# Refining a minibinder against FabZ

The target was FabZ from *Rhodospirillum rubrum*, the 3-hydroxyacyl-[acyl-carrier-protein] dehydratase of bacterial fatty acid synthesis. Its site offered an exposed β-strand edge beside a largely hydrophobic helical patch.

Target sequence: MQADPQENQVRTTVDIARIIDMIPHRYPFLMVDKLIDMVRGESAIGIKNVTINEPFFQGHFPNRPVMPGVLIVEAMAQTAAVLVVETLGVRAEGKIVYFMIVENARFRKPVIPGDQLRLHVAKERHRGNVWKFRGVAKVDEVVVAEATFAAMIMDEEPQP

Starting binder, 73 residues: DDSDYDYEVNVKIPMPLGNPAVMILFQLLLDLSGMYQKGGIDKETYEKGRKILIKKIKEETEKKMKEIKEKKQ

Here is the predicted structure of the unmutated complex.
């Protein structure tokens, strides 16, 4: 499970078609539209285009749409999950990122319709199937949220 | 004002990814933390609510873990 050193210098894009193949999340909880500037084994930037048509704005809040903080953290975790799957390559077959442990989260500014979230995730370390990340969400280069979390990758059991 | 919105949650909470019940509970915990940091509730109320929400999050996560383990049999 080792990244090619030359590929650690390569920045890649992961489109939605590939994301759908890598993580199990679907509407309305698939939060990441694409990844950019992904460096395998190290970091990536998830892109979430926040629109007025997001289902969570119905309840949060009817006269003042604000993206729930939990969904920003979820989007960071999904970005990290794609990075894990891309880093593992063929070793990710039959595995999924199962859940996360949120250790800290800070929310500095509201995220509203019209914002594009840039979800910076960087691997801090991993041991076995547990991968620790630092996440920083930005809108127009302004930090709006931060989190430290761990993601766990586990074997996916086939369904009949 | 950015300082009025700025709030932080320091916890170690296991969450199944994409689980709506756990997400709702976690969002309630975030809202409680924000209210406390703005001075809208006192420390005792905050600590009681936090304890209840963390317990419920752990219970829902364990419930999902049990469902997954049963599917692996």
């Amino acid at each position: 499970m080792q990244a090619d050193p030359q590929e650690n210098q390569v920045r890649t894009t992961v489109d939605i078609a590939r994301i759908i193949d890598m993580i199990p999340h679907r509407y309305p909880f698939l939060m990441v539209d694409k990844l950019i500037d992904m460096v395998r084994g190290e970091s990536a930037i998830g892109i979430k285009n926040v629109t007025i048509n997001e289902p969570f704005f119905q309840g949060h809040f009817p006269n003042r749409p604000v993206m729930p903080g939990v969904l920003i953290v979820e989007a960071m975790a999904q970005t990290a999950a794609v990075l894990v799957v891309e880093t593992l390559g063929v070793r990710a077959e039959g595995k999924i990122v199962y859940f996360m442990i949120v250790e800290n989260a800070r929310f500095r500014k509201p995220v509203i319709p019209g914002d594009q979230l840039r979800l910076h995730v960087a691997k801090e370390r991993h041991r076995g199937n547990v991968w620790k990340f630092r996440g920083v969400a930005k809108v127009d280069e302004v930090v709006v949220a931060e989190a430290t979390f761990a993601a766990m990758i586990m074997d996916e059991e086939p369904q009949p | 004002d950015d300082s009025d919105y700025d709030y932080e949650v320091n916890v170690k909470i296991p969450m199944p990814l994409g689980n709506p019940a756990v997400m709702i509970l976690f969002q309630l915990l975030l809202d409680l933390s924000g209210m406390y940091q703005k001075g809208g509730i006192d420390k005792e109320t905050y600590e009681k609510g936090r304890k209840i929400l963390i317990k419920k999050i752990k219970e829902e996560t364990e419930k999902k873990m049990k469902e997954i383990k049963e599917k692996k049999q």

The binder's two short strands and adjoining loops paired with the target backbone from Tyr98 to Phe107. Its first helix covered target Phe29 and Val70, while its second lay against target Tyr98 and Phe99. All structures and outcomes were computed rather than measured, with binding changes reflecting how a structure prediction model rated each variant's interface.

## Trial 1: Pro20Trp + Met23Lys + Gln27Glu + Leu30Lys

Four swaps altered the binder's first helix. Pro20 and Met23 had touched target Phe29, while Gln27 and Leu30 met target Gly69 and Val70. Computed binding fell sharply, and no reliable pose emerged. Placing three charges against a mostly nonpolar patch probably contributed.

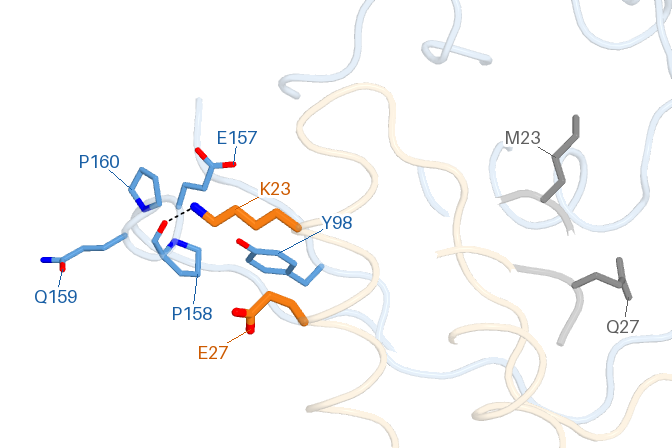
Met23Lys + Gln27Glu, with the old binder overlaid on the new pose, old side chains gray, new ones orange, and target residues including Tyr98 and Glu157 blue. The close-ups each come from a single predicted structure, whose polar contacts are dashed; the text follows the consensus of the predictions, so the two can differ.

## Trial 2: Asp6Leu + Glu8Trp + Val9Leu + Lys12Trp

Binder Asp6 had formed a salt bridge with target Arg106, and binder Glu8 and Val9 had hydrogen-bonded to target Asn104 and Ala105, respectively. Lys12 only grazed the target. The variant was far inferior by the score and could not be placed with confidence. Greasy side chains may have suited this polar stretch poorly.

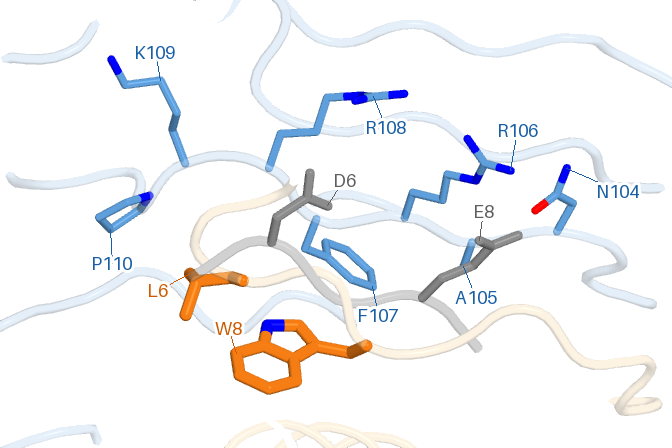
Asp6Leu + Glu8Trp beside target Asn104 through Pro110.

## Trial 3: Ile13Val

Binder Ile13, in the second strand, had shared a backbone hydrogen bond with target Val102. Shortening it left computed binding about level, and the starting design remained the current lead. Valine preserved the bond, consistent with both β-branched residues suiting a strand.

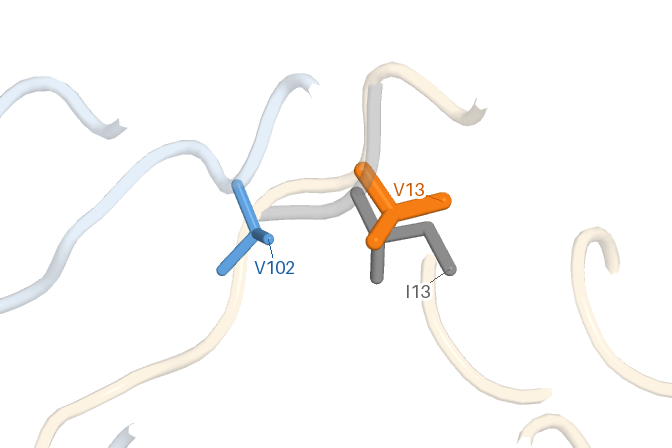
Ile13Val beside target Val102.

## Trial 4: Met23Arg + Leu30Tyr + Met65Leu + Lys71Leu

Binder Met23 and Leu30 had both touched target Val70, and binder Met65 rested on target Phe99. Lys71 had no steady partner on the target. These swaps were predicted to destabilize the complex severely, leaving its arrangement uncertain. Burying arginine's charge was one plausible cause.

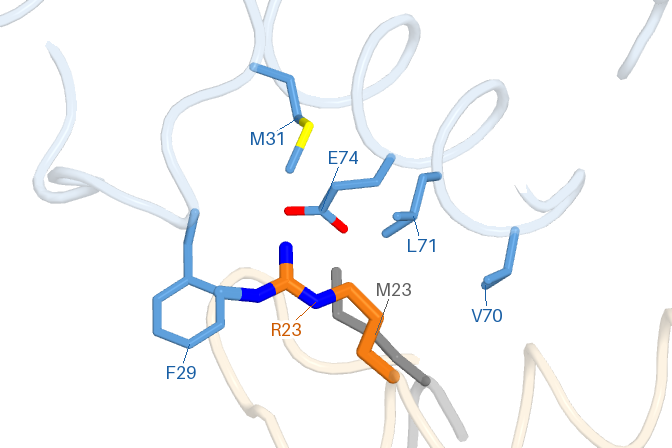
Met23Arg with target Phe29, Val70, Leu71 and Glu74.

## Trial 5: Met15Val + Leu17Asn + Phe26Tyr + Gln27Met

Binder Met15 had paired with target Met100, and binder Leu17 nestled among target His25 and Val97 through Met100. In the binder's first helix, Phe26 and Gln27 touched target Val70. Predicted binding was much weaker, with no dependable pose. Adding polarity to two hydrophobic contacts while removing glutamine's hydrogen-bonding group could explain the loss.

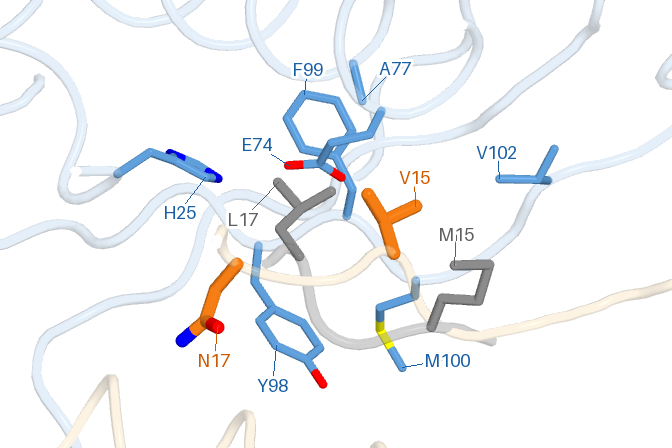
Leu17Asn + Met15Val near target His25, Tyr98 and Met100.

## Trial 6: Pro14Glu + Ala21Val + Met23Leu + Lys72Leu

Binder Pro14 had touched target Phe99, and binder Met23 lay among target Phe29, Val70, Leu71 and Glu74. Elsewhere in the binder, Ala21 lacked a steady contact and Lys72 hydrogen-bonded to the backbone of target Asp155. Computed binding rose greatly, making this the current lead.

The new Glu14 reached target Phe99, Ile101 and Met152, while the new Leu23 kept methionine's contacts except target Val70. Binder Leu72 met target Glu157, and binder Val21 stayed free. Replacing proline may have relaxed the strand, and leucine suits a nonpolar helix face, but no swap could be credited alone.

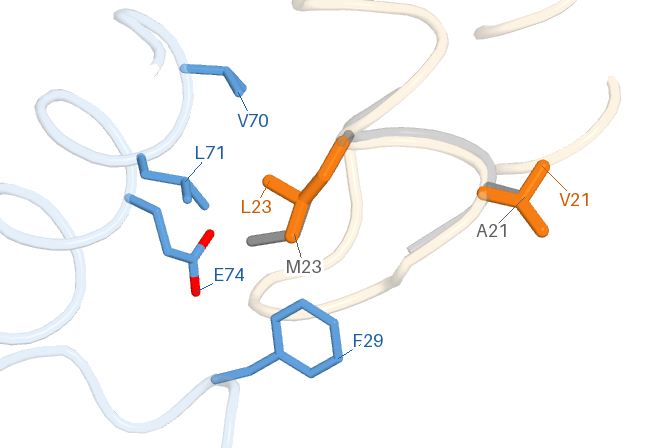
Met23Leu + Ala21Val with target Phe29, Val70, Leu71 and Glu74.

## Trial 7: Tyr7Phe + Leu30Tyr + Lys71Asn + Leu72Val

Binder Tyr7 and Leu30 had both touched target Phe107. Near the binder's end, Lys71 was unengaged and Leu72 met target Glu157. The combination was expected to hurt. Those contacts survived, but hydrogen bonds to target Asn104 disappeared. Because they had also vanished harmlessly in trial 3, the cause remained unclear.

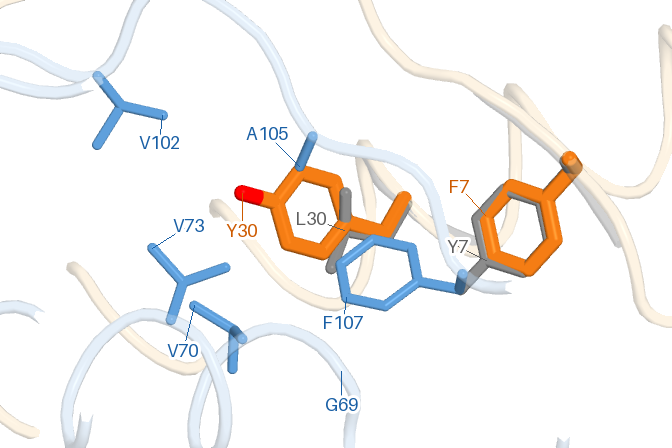
Leu30Tyr + Tyr7Phe near target Gly69, Val70 and Phe107.

## Trial 8: Glu14Pro + Gln27Glu + Lys64Glu + Leu72Lys

Binder Glu14 and Lys64 had touched target Phe99, binder Gln27 bonded to target Gly69 and Val70, and binder Leu72 met target Glu157. The variant was predicted to bind far more weakly.

Proline lost target Ile101 and Met152, and binder Glu64 disengaged. Binder Glu27 added a hydrogen bond to target His60, and binder Lys72 formed a salt bridge with target Glu156. Undoing two swaps from trial 6 may have outweighed these additions.

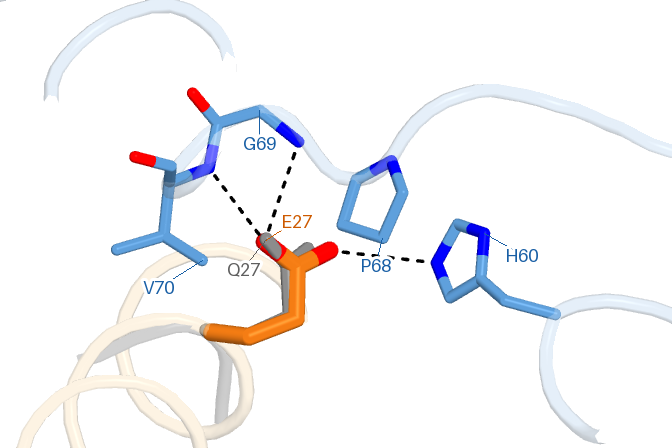
Gln27Glu with target His60, Pro68, Gly69 and Val70.

## Trial 9: Ile13Val

Binder Ile13, still paired with target Val102, was now shortened in the current lead. The score hardly moved, and the swap was not kept. The backbone bond again persisted, suggesting that isoleucine's extra carbon mattered little.

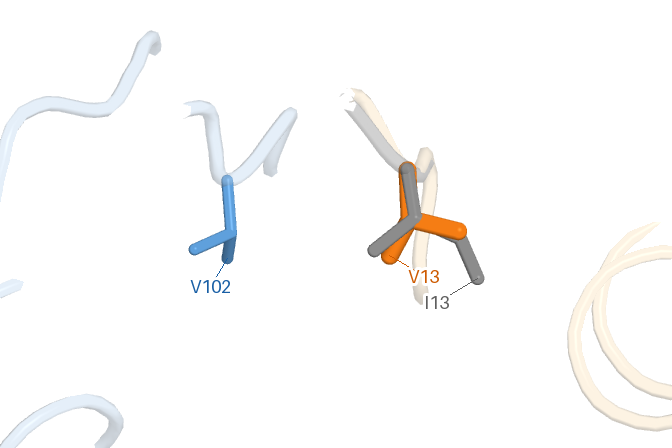
Ile13Val and target Val102.

## Trial 10: Met65Lys

Met65, in the binder's second helix, had rested on target Phe99. Lysine was predicted to stabilize the complex and entered the current lead. It touched the same ring, so the contacts did not explain the gain. Its hydrocarbon stem may have preserved packing while its charged tip favored solvent.

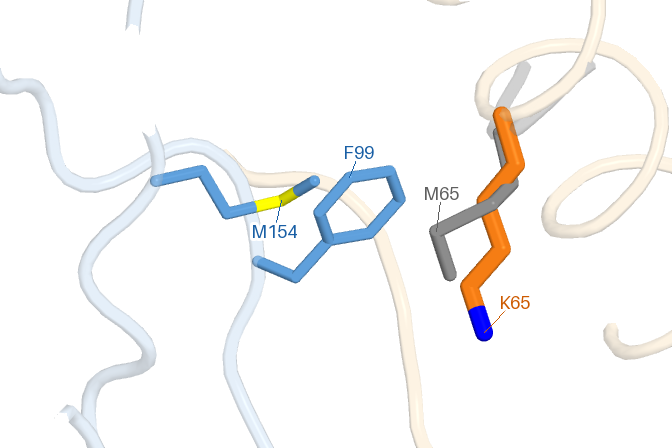
Met65Lys near target Phe99 and Met154.

## Trial 11: Val22Ala + Glu44Lys + Lys64Glu + Lys71Glu

Of these binder helix residues, only Lys64 had a steady partner, target Phe99. Computed binding was essentially unchanged, so the current lead stood. Binder Glu64 still touched that ring, suggesting that the second helix could accommodate these charge reversals.

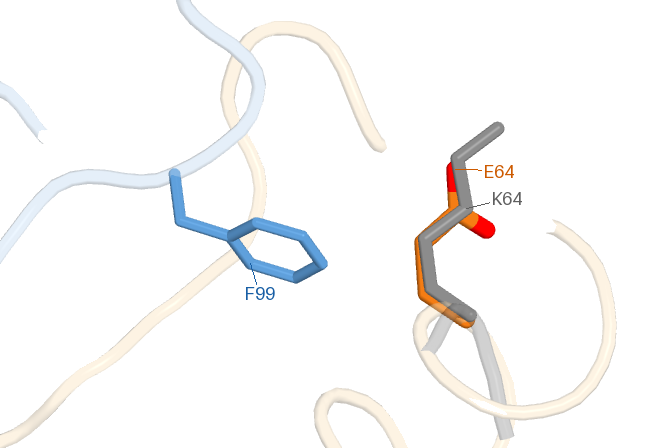
Lys64Glu beside target Phe99.

## Trial 12: Pro20Leu + Arg50Lys + Glu70Lys + Leu72Lys

Binder Pro20 and Leu72 had touched target Phe29 and Glu157, respectively, while the other two made no lasting contact. The variant was inferior by the score. Binder Leu20 kept proline's contact, and binder Lys72 gained a salt bridge with target Asp155. Losing a proline that favored the start of the helix may have carried a cost.

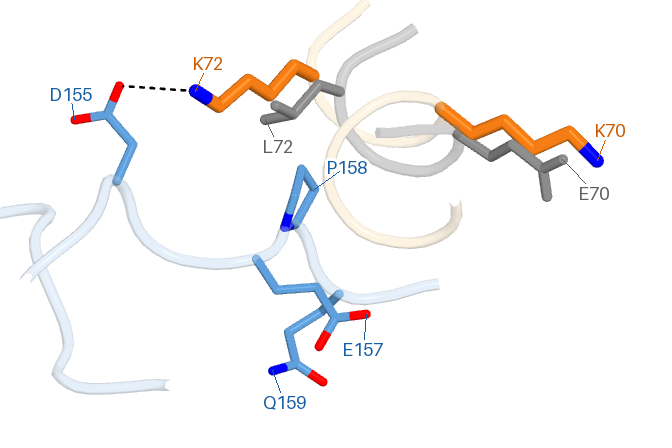
Leu72Lys + Glu70Lys near target Asp155 and Glu157.

## Trial 13: Met15Trp + Leu23Tyr + Gln27Trp + Leu72His

Binder Met15, Leu23, Gln27 and Leu72 had partners including target Met100, Phe29, Val70 and Glu157, respectively. Computed binding dropped steeply, and the model found no trustworthy arrangement. Three large rings probably overcrowded the center of the interface.

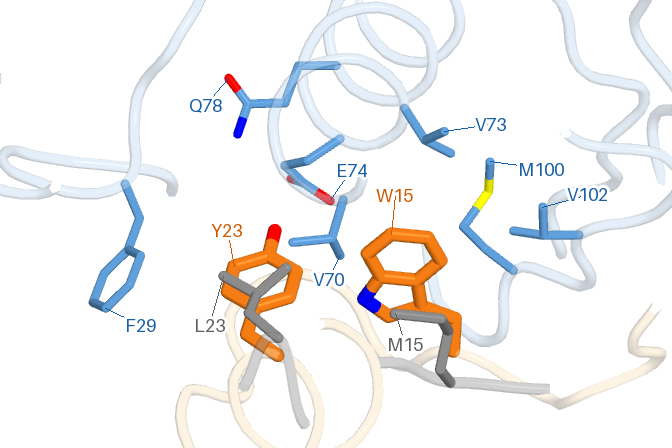
Met15Trp + Leu23Tyr with target Phe29, Val70, Glu74 and Met100.

## Trial 14: Asn10Glu + Ile13Val + Leu23Met + Met35Ile

Binder Asn10 and Ile13 had hydrogen-bonded to target Asn104 and Val102. In the binder's first helix, Met35 was unengaged and Leu23 touched target Phe29, Leu71 and Glu74. The set was predicted to weaken binding.

Glutamate lost the bond to target Asn104, and methionine traded target Leu71 for Val70. Target Val102 now paired with binder Lys12, suggesting an unfavorable slip of the strand.

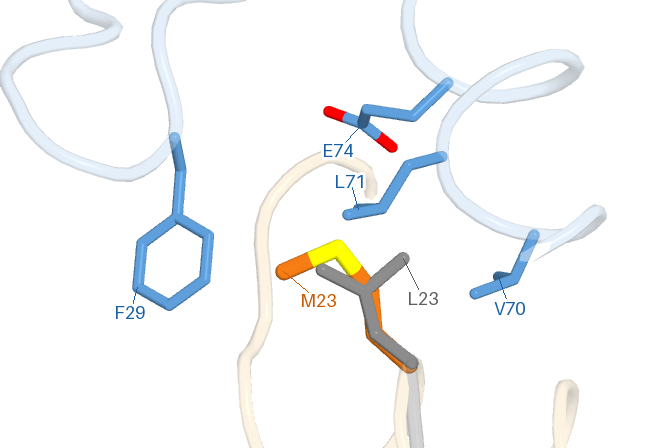
Leu23Met among target Phe29, Val70, Leu71 and Glu74.

## Trial 15: Ile13Val + Val22Ala + Leu28Glu + Ser33Thr

Binder Ile13 had paired with target Val102, whereas the three first-helix residues had no steady target contact. This variant was superior by the score and became the current lead.

The backbone pairing held, and binder Val11 and Leu23 gained contacts with target Val102 and Val70, respectively. Since Ile13Val alone had been neutral earlier, the helix swaps, though still unengaged, may have helped indirectly by adjusting the fold.

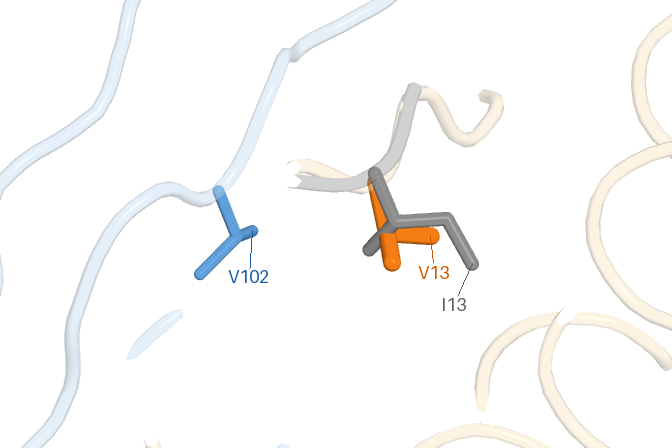
Ile13Val next to target Val102.

## Trial 16: Gln27Glu

Binder Gln27 had touched target Pro68 and hydrogen-bonded to the backbone of target Gly69 and Val70. Computed binding stayed about the same, and glutamine was retained. Glutamate kept these interactions and added a bond to target His60, perhaps offset by the cost of partly burying a charge.

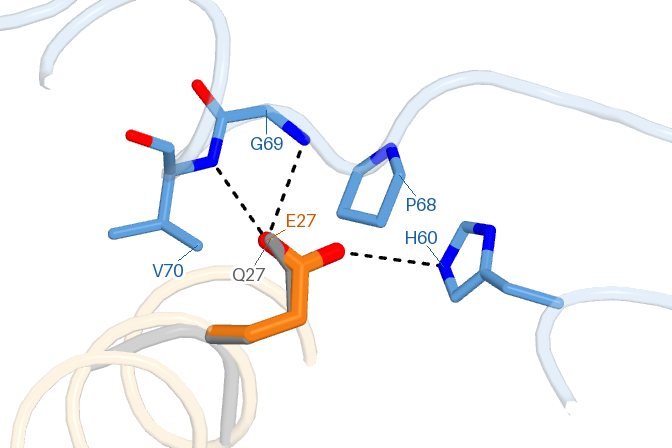
Gln27Glu beside target His60, Pro68, Gly69 and Val70.

## Trial 17: Tyr5Val + Glu14Ser + Gly18Met + Lys64Val

Binder Tyr5 had lain along target Phe107 through Pro110, and binder Glu14 touched target Ile101. Binder Gly18 hydrogen-bonded through its backbone to target Glu74, while binder Lys64 engaged target Tyr98 and Phe99. The swaps were expected to hurt badly, and the pose was unresolved. Trimming three contacting side chains while crowding a glycine loop offered a likely explanation.

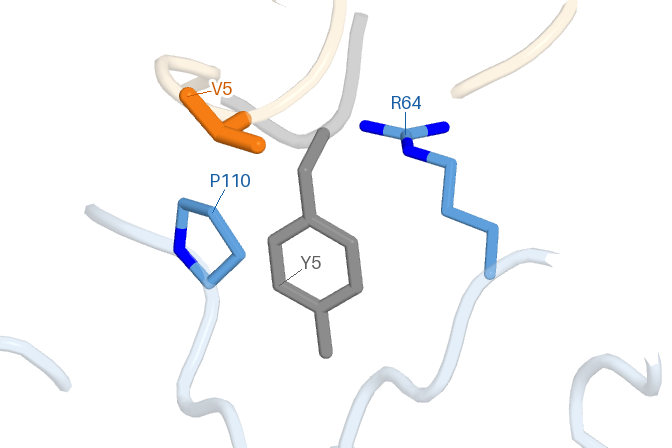
Tyr5Val with target Arg64 and Pro110, the old binder overlaid on the new pose.

## Trial 18: Gln27Val

Binder Gln27 had reached the backbone of target Gly69 and Val70, at the start of a target helix. With valine there, the design was predicted to bind much more weakly. Valine touched only target Pro68, and binder Leu17 lost its packing against target Val97 and Tyr98. A short, nonpolar side chain cannot supply glutamine's hydrogen bonds, which probably anchored the binder's helix.

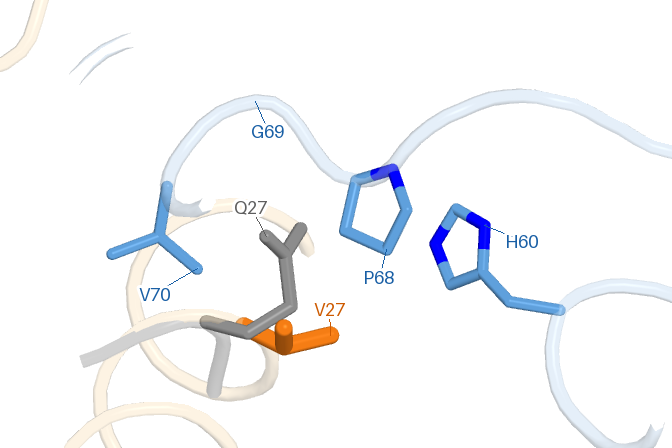
Gln27Val beside target His60, Pro68, Gly69 and Val70.

## The resulting design

The best design came from trial 15 and was far superior to the start by the score, with a confidently modelled interface. It carried Ile13Val + Pro14Glu + Ala21Val + Val22Ala + Met23Leu + Leu28Glu + Ser33Thr + Met65Lys + Lys72Leu.

Final sequence: DDSDYDYEVNVKVEMPLGNPVALILFQELLDLTGMYQKGGIDKETYEKGRKILIKKIKEETEKKKKEIKEKLQ

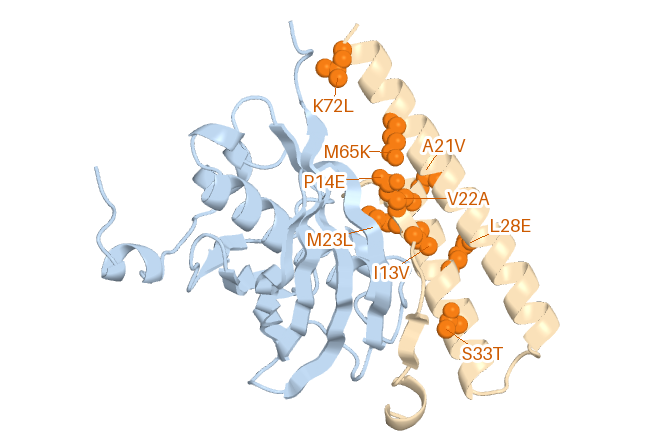
The whole final complex, with the target pale blue, the binder pale orange and side chains that differ from the start as orange spheres.

## What this target wants from a binder

The predictions favored an extended backbone pairing, running from binder Tyr7 to Leu17 along target Phe107 to Tyr98. Polar binder residues Asp6, Glu8 and Asn10 complemented target Arg106 and Asn104, with binder Tyr5 covering the adjacent loop. Binder position 13 accepted isoleucine or valine, and glutamate rather than proline at 14 accompanied the largest gain.

Beside the strand, the favored designs placed hydrophobic Met15, Leu17, Leu23, Phe26 and Leu30 against the target surface around Phe29, Val70 and Met100. Binder position 27 gave the clearest lesson: glutamine or glutamate could hydrogen-bond to the backbone of target Gly69 and Val70, whereas valine could not and sharply lowered computed binding. At binder position 65, beside target Phe99, lysine was favored over methionine.

The predictions disfavored combinations that put charge or large rings at binder positions 23 and 30, made Leu17 polar, stripped the first strand's polar contacts, or replaced Gly18 or Pro20. Because those swaps came in groups, the cost of each remained an inference.